# Supplementary Note: Mutational Variants of a Nanobody Against a Bacillales DUF2019 Domain Protein

## Target, site and starting binder

The target is a DUF2019 domain-containing protein from Bacillales; the chain shown may be one domain of it.

Target sequence: MEINNLVENCIKSAIEFGVATYEAGESARKRNHLYDKNFKNFKTLKSLGSKGIDELEKLLEHSSDYVKYSAATHLLSVKEEKAKMVLNRLVSKPKGFGFNVDMLIIEWDQGNLREYLG

The site is almost entirely helical. It combines greasy and aromatic residues (Tyr22, Tyr35, Phe39, Phe99, Met103, Leu104, Ile106, Tyr116) with polar and charged ones (Glu23, Arg31, Asn32, Asp36, Asp102, Glu107, Gln110, Asn112). A binder here therefore meets hydrophobic patches edged by hydrogen-bonding groups and several acids.

The binder is a nanobody, numbered sequentially along the chain rather than by an antibody scheme.

Starting binder sequence: QVQLQESGGGSVQAGGSLTLSCAASGYINRDSIIGWFRQAPGKENEGVAAILVIDGRETYADSVKGRFTISRDNAKDTVYLRMNSLKPEDTAIYYCASFSFDLKGPFFVMYWGQGTQVTVSS

In silico complex, binder last:
Amino acid sequence: MEINNLVENCIKSAIEFGVATYEAGESARKRNHLYDKNFKNFKTLKSLGSKGIDELEKLLEHSSDYVKYSAATHLLSVKEEKAKMVLNRLVSKPKGFGFNVDMLIIEWDQGNLREYLG
Amino acid sequence: QVQLQESGGGSVQAGGSLTLSCAASGYINRDSIIGWFRQAPGKENEGVAAILVIDGRETYADSVKGRFTISRDNAKDTVYLRMNSLKPEDTAIYYCASFSFDLKGPFFVMYWGQGTQVTVSS
Repeated sequence: MEINNLVENCIKSAIEFGVATYEAGESARKRNHLYDKNFKNFKTLKSLGSKGIDELEKLLEHSSDYVKYSAATHLLSVKEEKAKMVLNRLVSKPKGFGFNVDMLIIEWDQGNLREYLG
Repeated sequence: QVQLQESGGGSVQAGGSLTLSCAASGYINRDSIIGWFRQAPGKENEGVAAILVIDGRETYADSVKGRFTISRDNAKDTVYLRMNSLKPEDTAIYYCASFSFDLKGPFFVMYWGQGTQVTVSS
């Protein structure tokens, strides 16, 4: 798969998951499916090595907060300071989304996510 | 894979009380966070309360502090949300969700239950 297509899929899946979860009130089955799809997309992009990590860093500047969140989450293990800077700004976002970001930061600071996000 | 089922919703008058339950099935890691979120019609999803499974640390949204209590029954793998002094603005579908990981798979997975309706009449 061409890297540009994978990046586009990451953008689409991050927005789709975020809207379904925090805005649209989609079913739990749909939200869980979208979460798994998005996680797989970003993990696959990261697995491309330095090329994938460079693309994830570009996504930290995307206009969608949902894209920024997913990119930052997957960059925590390799670009921790930059990823946390983005995540800390997202904590102030409305209600459920900001609350979820705060919980992610707490788990990361406890050391609990390094095996899975590394 | 964690599966979550909410129960205990219903209709009450303002000032009343309800307790919601979130039964978790499947593997629950010691580092999991289980939380309650809510969504009213036409509004965004809102975090309500969360509990850290390993040590019982609790977090609450400002709008519910002093009125809602989250707790966990270790024996039943169930998380409760006791809601007192209910107000009409607490009307929403309430969802439990988990941040958990499988020892042999993704360690950060967010899953949601089906939701339970809480309606508070003035």

In its modelled complex, framework residues Phe37, Gln39, Asn45, Glu46, Tyr95 and Trp112 contact the target alongside the CDRs. Asn45 pairs backbone to backbone with target Tyr22 and Gly96, and the side chain of Gln39 hydrogen-bonds to the backbone of target Glu23.

All structures and binding outcomes below are computed predictions, not laboratory measurements. Each variant is compared with the parent, meaning the best-ranked design up to that point.

## G105E + Y111D

Both mutations lie in CDR3. In the parent, Gly105 makes only slight contact with target Tyr116, while Tyr111 packs against target Asn32 and hydrogen-bonds to target Asp36. The binder with G105E + Y111D is predicted to bind the target less avidly than the parent, which is retained. The model finds no placement reliable enough to read new contacts from. A likely contributor is the exchange of an aromatic hydrogen-bonding partner of Asp36 for a second acid, although the two mutations are not separated.

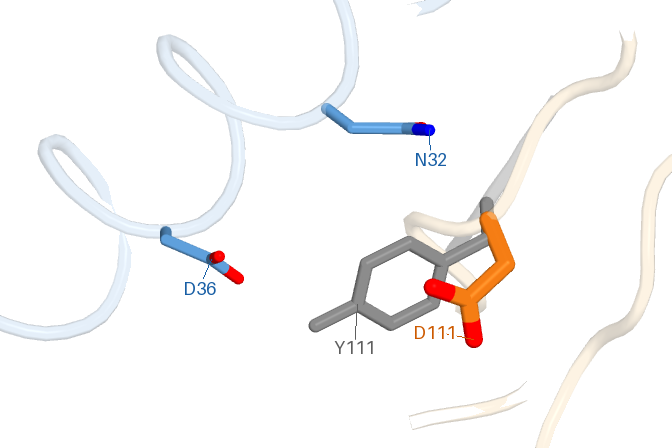
Close-up of Y111D laid onto the earlier design's pose, with the old side chain gray, the new one orange, and target residues Asn32 and Asp36 blue. Dashes in these pictures mark polar contacts in a single prediction; the description keeps to bonds found in a majority of the models.

## L52Y + V53S

These neighbouring CDR2 residues, Leu52 and Val53, have no steady contact with the target in the parent. Upon L52Y + V53S, the complex with the target is predicted to form far more readily, and the variant becomes the new parent. Tyr52 now packs on target Met103 and Ile106, and Ser53 hydrogen-bonds to target Glu107 through both backbone and side chain. Nearby, Ile54 packs on target Gln110 and Asp55 hydrogen-bonds to it. The gain probably reflects an aromatic ring meeting a greasy patch beside a small polar group meeting an acid; the share of each is unknown.

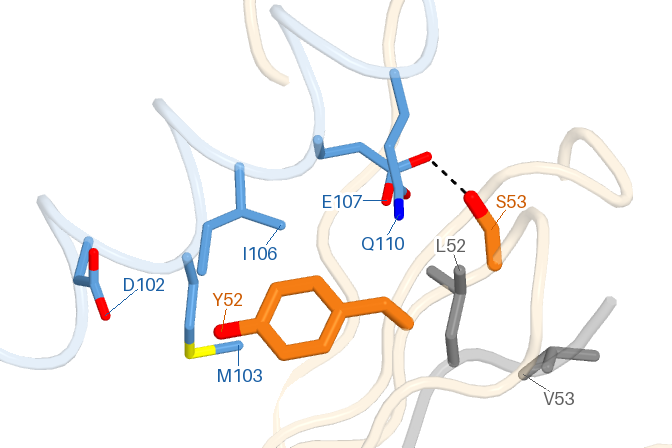
Close-up of L52Y and V53S with target residues Asp102, Met103, Ile106, Glu107 and Gln110.

## T59Y + P106W

Thr59, in CDR2, only grazes target Phe99, whereas Pro106, in CDR3, packs on target Leu117. As a result of T59Y + P106W, affinity toward the target is predicted to be lost by a large margin, and the parent stands. Tyr59 gains nothing over threonine, and Trp106 makes only slight contact with target Lys43 and Tyr116. Hydrogen bonds from Ser53, Asp55 and Tyr111 to the target also disappear. The bulk of tryptophan may be poorly accommodated at position 106, but this pair cannot prove it.

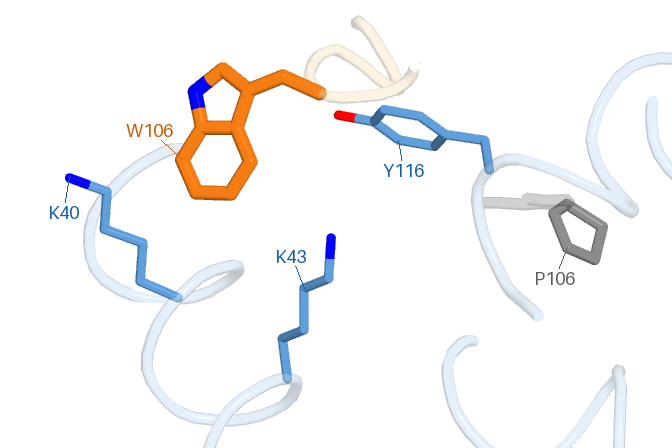
Close-up of P106W, with the old binder laid onto the new pose, and target residues Lys40, Lys43 and Tyr116.

## F99T + M110K

Both residues are in CDR3. Phe99 packs on target Asn100 and Met103; Met110 packs on target Phe17 and Tyr35 and makes a backbone hydrogen bond to Tyr35. The binder with F99T + M110K is predicted to bind the target far less avidly than the parent, which is kept. Thr99 has no steady contact. Lys110 still packs on Tyr35 and forms a salt bridge with target Asp36, yet this does not rescue the prediction. Loss of hydrophobic surface is the likeliest cause, with the two positions left unresolved.

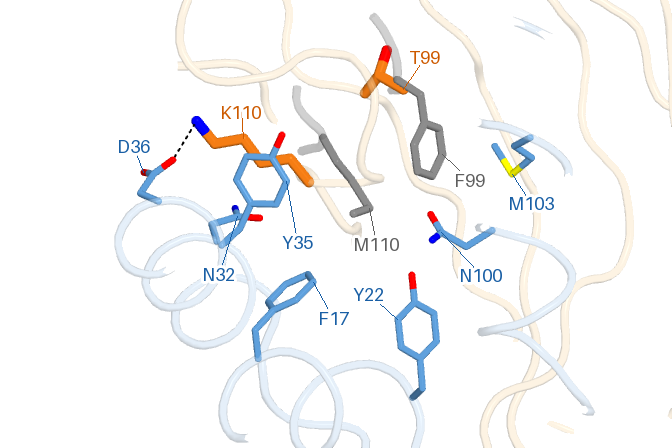
Close-up of M110K and F99T with target residues Phe17, Tyr22, Asn32, Tyr35, Asp36, Asn100 and Met103.

## S32Y + I33G

In CDR1, Ser32 has no steady target contact, while Ile33 packs on target Met103 and Glu107. Upon S32Y + I33G, the complex with the target is predicted to form more readily, and this variant becomes the parent. Tyr32 packs on target Asn112, and Gly33 makes a backbone hydrogen bond to Glu107. Asp31 gains a backbone hydrogen bond to Asn112, while Ser53 loses its bond to Glu107 and Phe108 its backbone bond to Tyr35. The added aromatic surface of Tyr32 may help offset the side chain given up at position 33.

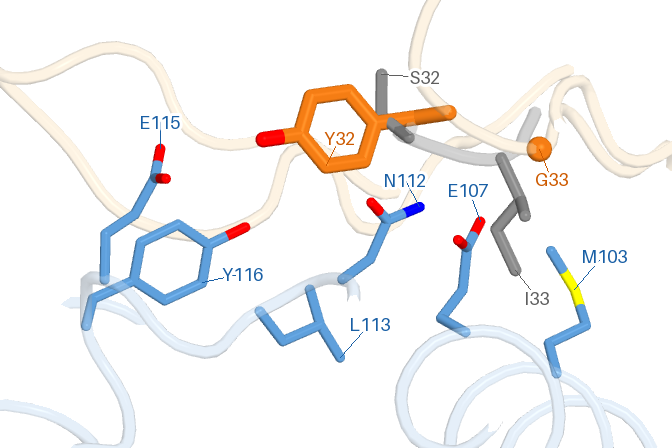
Close-up of I33G and S32Y with target residues Met103, Glu107, Asn112, Leu113, Glu115 and Tyr116.

## Y52V + F99L

Tyr52, in CDR2, packs on target Met103, Ile106 and Glu107; Phe99, in CDR3, packs on target Met103, Leu104 and Glu107. As a result of Y52V + F99L, affinity toward the target is predicted to be lost by a large margin, and the parent is unchanged. Leu99 keeps all three of its neighbours, whereas Val52 retains only Ile106. The smaller side chain at position 52 is thus the more plausible source of the loss, though the pair does not isolate it.

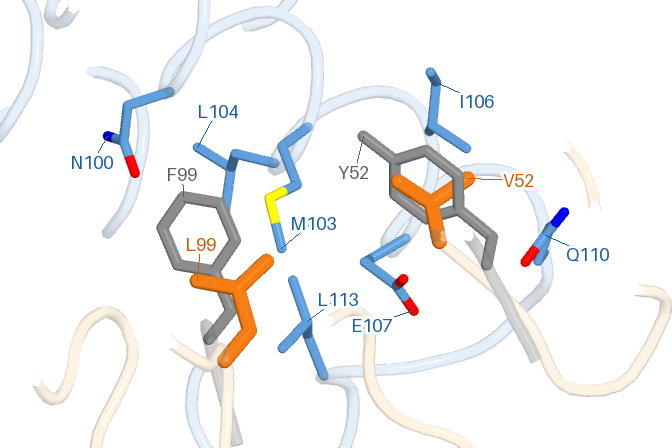
Close-up of F99L and Y52V with target residues Asn100, Met103, Leu104, Ile106, Glu107, Gln110 and Leu113.

## I54G + F101L

Ile54, in CDR2, packs on target Gln110, and Phe101, in CDR3, packs on target Tyr116. The binder with I54G + F101L is predicted to bind the target more avidly than the parent, and it takes over as the new parent. Gly54 has no steady contact and Leu101 only brushes target Asn112, while Ser53 gains a hydrogen bond to Asn112. One new hydrogen bond against two reduced packing contacts does not clearly explain the improvement.

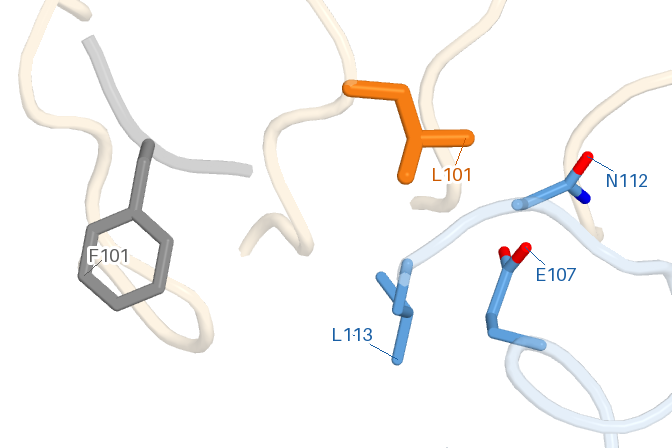
Close-up of F101L, with the old binder laid onto the new pose, and target residues Glu107, Asn112 and Leu113.

## F107W + M110D

In CDR3, Phe107 lightly touches target Tyr116 and Met110 packs on target Tyr35. Upon F107W + M110D, the complex with the target is predicted to form far less readily, so the parent remains. No reliable placement emerges, and new contacts cannot be described. Putting a charged group where a greasy side chain met an aromatic ring is a probable cause, but F107W may contribute.

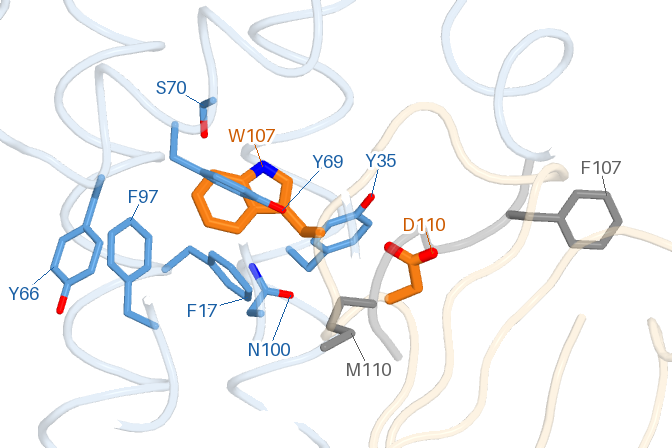
Close-up of F107W and M110D laid onto the earlier design's pose, with target residues Phe17, Tyr35, Tyr66, Tyr69, Ser70, Phe97 and Asn100.

## S100N + L103P

Neither CDR3 residue, Ser100 or Leu103, has a steady target contact in the parent. As a result of S100N + L103P, affinity toward the target is predicted to be neither gained nor lost, and the parent is kept. Asn100 remains without steady contact, Pro103 grazes target Tyr116, and Phe107 now packs on target Phe39. The small effect is in keeping with two positions that contribute little directly.

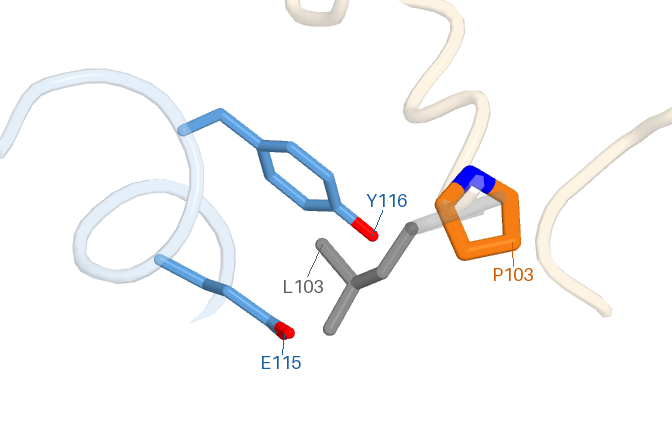
Close-up of L103P with target residues Glu115 and Tyr116.

## F99L + S100N

Phe99 packs on target Met103 and Leu104, and its CDR3 neighbour Ser100 has no steady contact. The binder with F99L + S100N is predicted to bind the target about as avidly as the parent, which stays in place. Leu99 packs on Met103, Leu104 and Glu107, and Asn100 lightly touches Glu107, Asn112 and Leu113. Leucine, also hydrophobic, seems able to stand in for phenylalanine here.

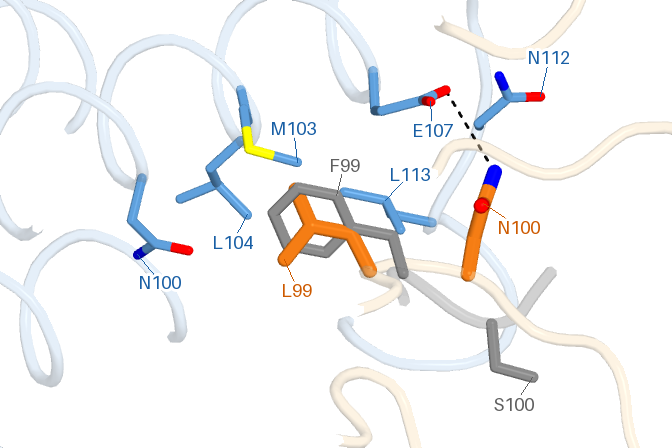
Close-up of F99L and S100N with target residues Asn100, Met103, Leu104, Glu107, Asn112 and Leu113.

## L103P + M110D

Leu103 again starts without steady contact, and Met110 packs on target Tyr35. Upon L103P + M110D, the complex with the target is predicted to form far less readily, and the parent holds. Pro103 brushes target Glu115 and Tyr116, while Asp110 still packs on Tyr35. Because L103P is tolerated alongside S100N, suspicion falls on the charge at position 110, which the retained contact does not offset.

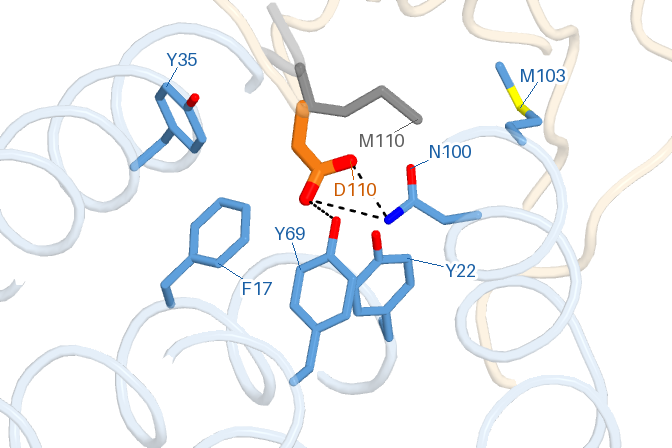
Close-up of M110D with target residues Phe17, Tyr22, Tyr35, Tyr69, Asn100 and Met103.

## F99L + F107W

Phe99 packs on target Met103 and Leu104, and Phe107 only touches target Tyr116. As a result of F99L + F107W, affinity toward the target is predicted to be lost, and the parent is retained. Leu99 now packs on Glu107 alone, while Trp107 packs on Tyr116. As F99L is tolerated with S100N, the larger Trp107 may be what disturbs the loop, despite its fuller contact.

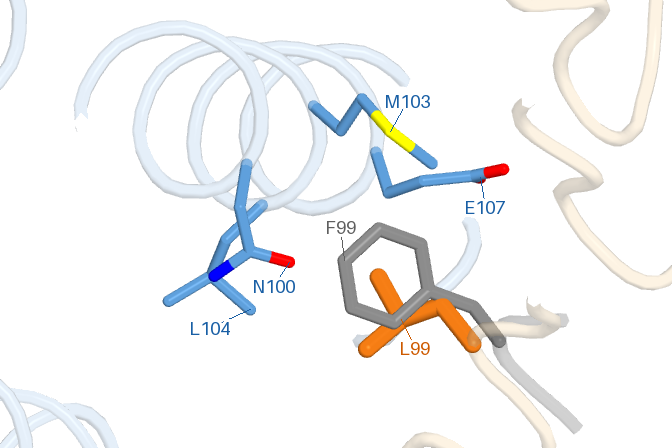
Close-up of F99L with target residues Asn100, Met103, Leu104 and Glu107.

## D31I + M110D

Asp31, in CDR1, has no steady contact in this parent; Met110, in CDR3, packs on target Tyr35. The binder with D31I + M110D is predicted to bind the target far less avidly than the parent, which is unchanged. Neither Ile31 nor Asp110 has a steady contact. Replacing a hydrophobic side chain with an acid again fits the loss, while the effect of D31I stays hidden.

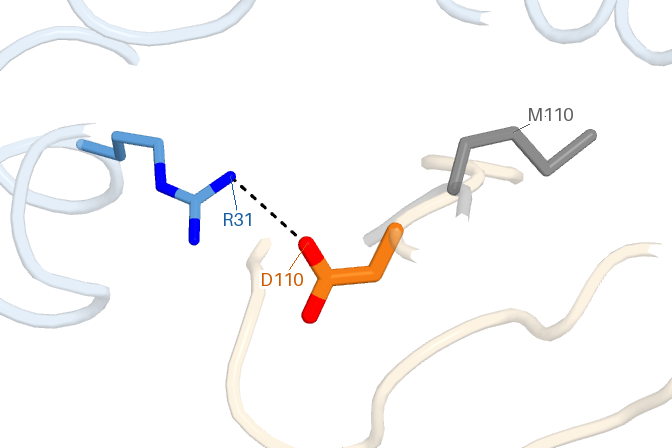
Close-up of M110D, with the old binder laid onto the new pose, and target residue Arg31.

## Y52W + L103E

Tyr52 packs on target Met103, Ile106 and Glu107, and Leu103 has no steady contact. Upon Y52W + L103E, the complex with the target is predicted to form far less readily, leaving the parent in place. Trp52 keeps those neighbours, adds Gln110 and hydrogen-bonds to Glu107; Glu103 touches nothing steadily. Elsewhere, Gln39 and Ser53 lose hydrogen bonds and Tyr95 no longer packs on Arg31. The contacts at position 52 itself do not explain the result.

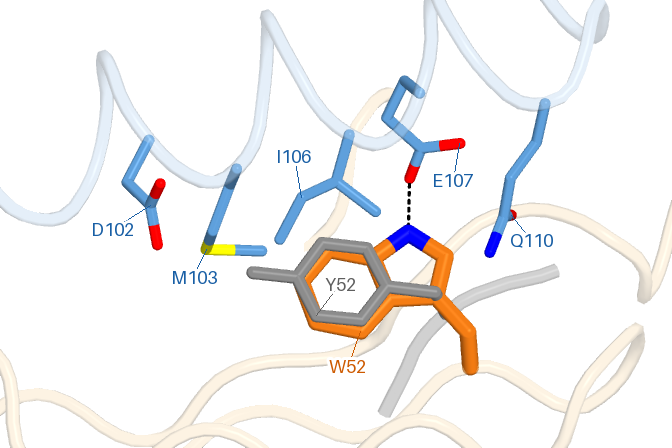
Close-up of Y52W with target residues Asp102, Met103, Ile106, Glu107 and Gln110.

## Y52M + F107W

Tyr52 has the same three neighbours as before, and Phe107 lightly touches target Tyr116. As a result of Y52M + F107W, affinity toward the target is predicted to be lost by a large margin, and the parent is kept. Met52 still packs on Met103 and Ile106 but not Glu107, and Trp107 packs on Phe39. Loss of the aromatic, polar-tipped tyrosine may contribute, as may the bulkier Trp107.

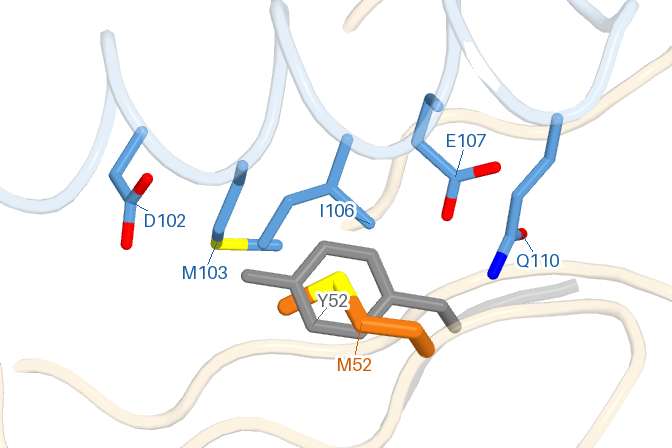
Close-up of Y52M with target residues Asp102, Met103, Ile106, Glu107 and Gln110.

## F108W + M110F

Both CDR3 residues, Phe108 and Met110, pack on target Tyr35. The binder with F108W + M110F is predicted to bind the target about as avidly as the parent, which is not replaced. Trp108 spreads over Tyr35, Phe39, Thr73, Leu104, Leu113, Tyr116 and Leu117, and Phe110 packs on Tyr35 and Asn100, while Ser53 loses its hydrogen bond to Asn112. Both replacements preserve hydrophobic character, which may be why they are tolerated; the wider contact brings no predicted gain.

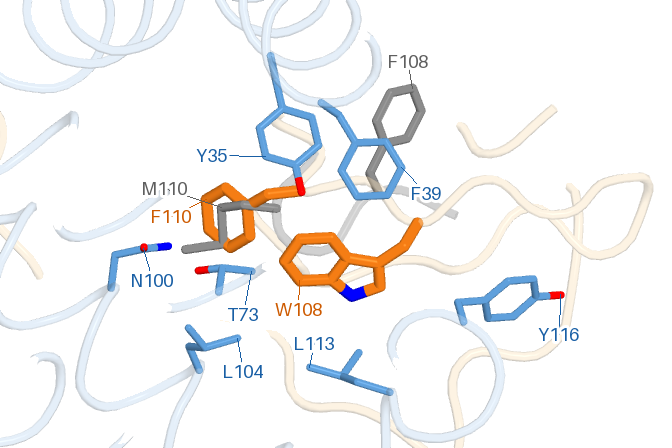
Close-up of F108W and M110F, with the old binder laid onto the new pose, and target residues Tyr35, Phe39, Thr73, Asn100, Leu104, Leu113 and Tyr116.

## Final design

The best-ranked design is the parent established by I54G + F101L, which also carries L52Y + V53S and S32Y + I33G. It is predicted to bind far more strongly than the starting nanobody.

Final binder sequence: QVQLQESGGGSVQAGGSLTLSCAASGYINRDYGIGWFRQAPGKENEGVAAIYSGDGRETYADSVKGRFTISRDNAKDTVYLRMNSLKPEDTAIYYCASFSLDLKGPFFVMYWGQGTQVTVSS

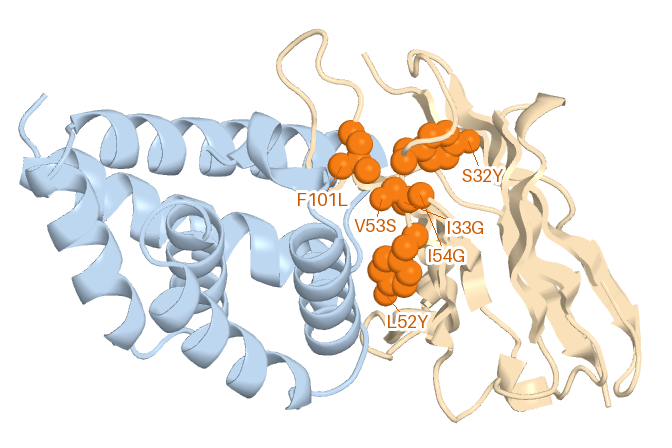
The whole final complex, with the target pale blue, the binder pale orange, and side chains that differ from the start shown as orange spheres.

## What this target wants from a binder

The predictions favor a tyrosine at position 52, over the target's Met103, Ile106 and Glu107. Valine, methionine and tryptophan there all accompany large predicted losses, though always with a second mutation. Beside it, a small polar serine at position 53 can hydrogen-bond to the target's polar residues, in the final model Gln110 and Asn112.

Position 110 calls for an uncharged, hydrophobic side chain against target Tyr35. Methionine serves, and phenylalanine is tolerated together with F108W. Aspartate coincides with a large loss beside three different partners, and lysine fares no better in its single, paired test. Position 99 also favors a hydrophobic residue: leucine can replace phenylalanine, whereas threonine appears only in a poor pair. Tyr111 is best left to meet Asn32 and Asp36, since an acid there is a doubtful choice.

The framework contacts of Phe37, Gln39, Asn45, Glu46, Tyr95 and Trp112 persist in the final model and merit preservation, although none is mutated here. Tyrosine at 32 with glycine at 33, and glycine at 54 with leucine at 101, are favored as pairs only. Tryptophan at 106 or 107 is best avoided, with the caution that each is tested only in company. Finally, added contacts alone are a poor guide: several variants gain them without any predicted improvement.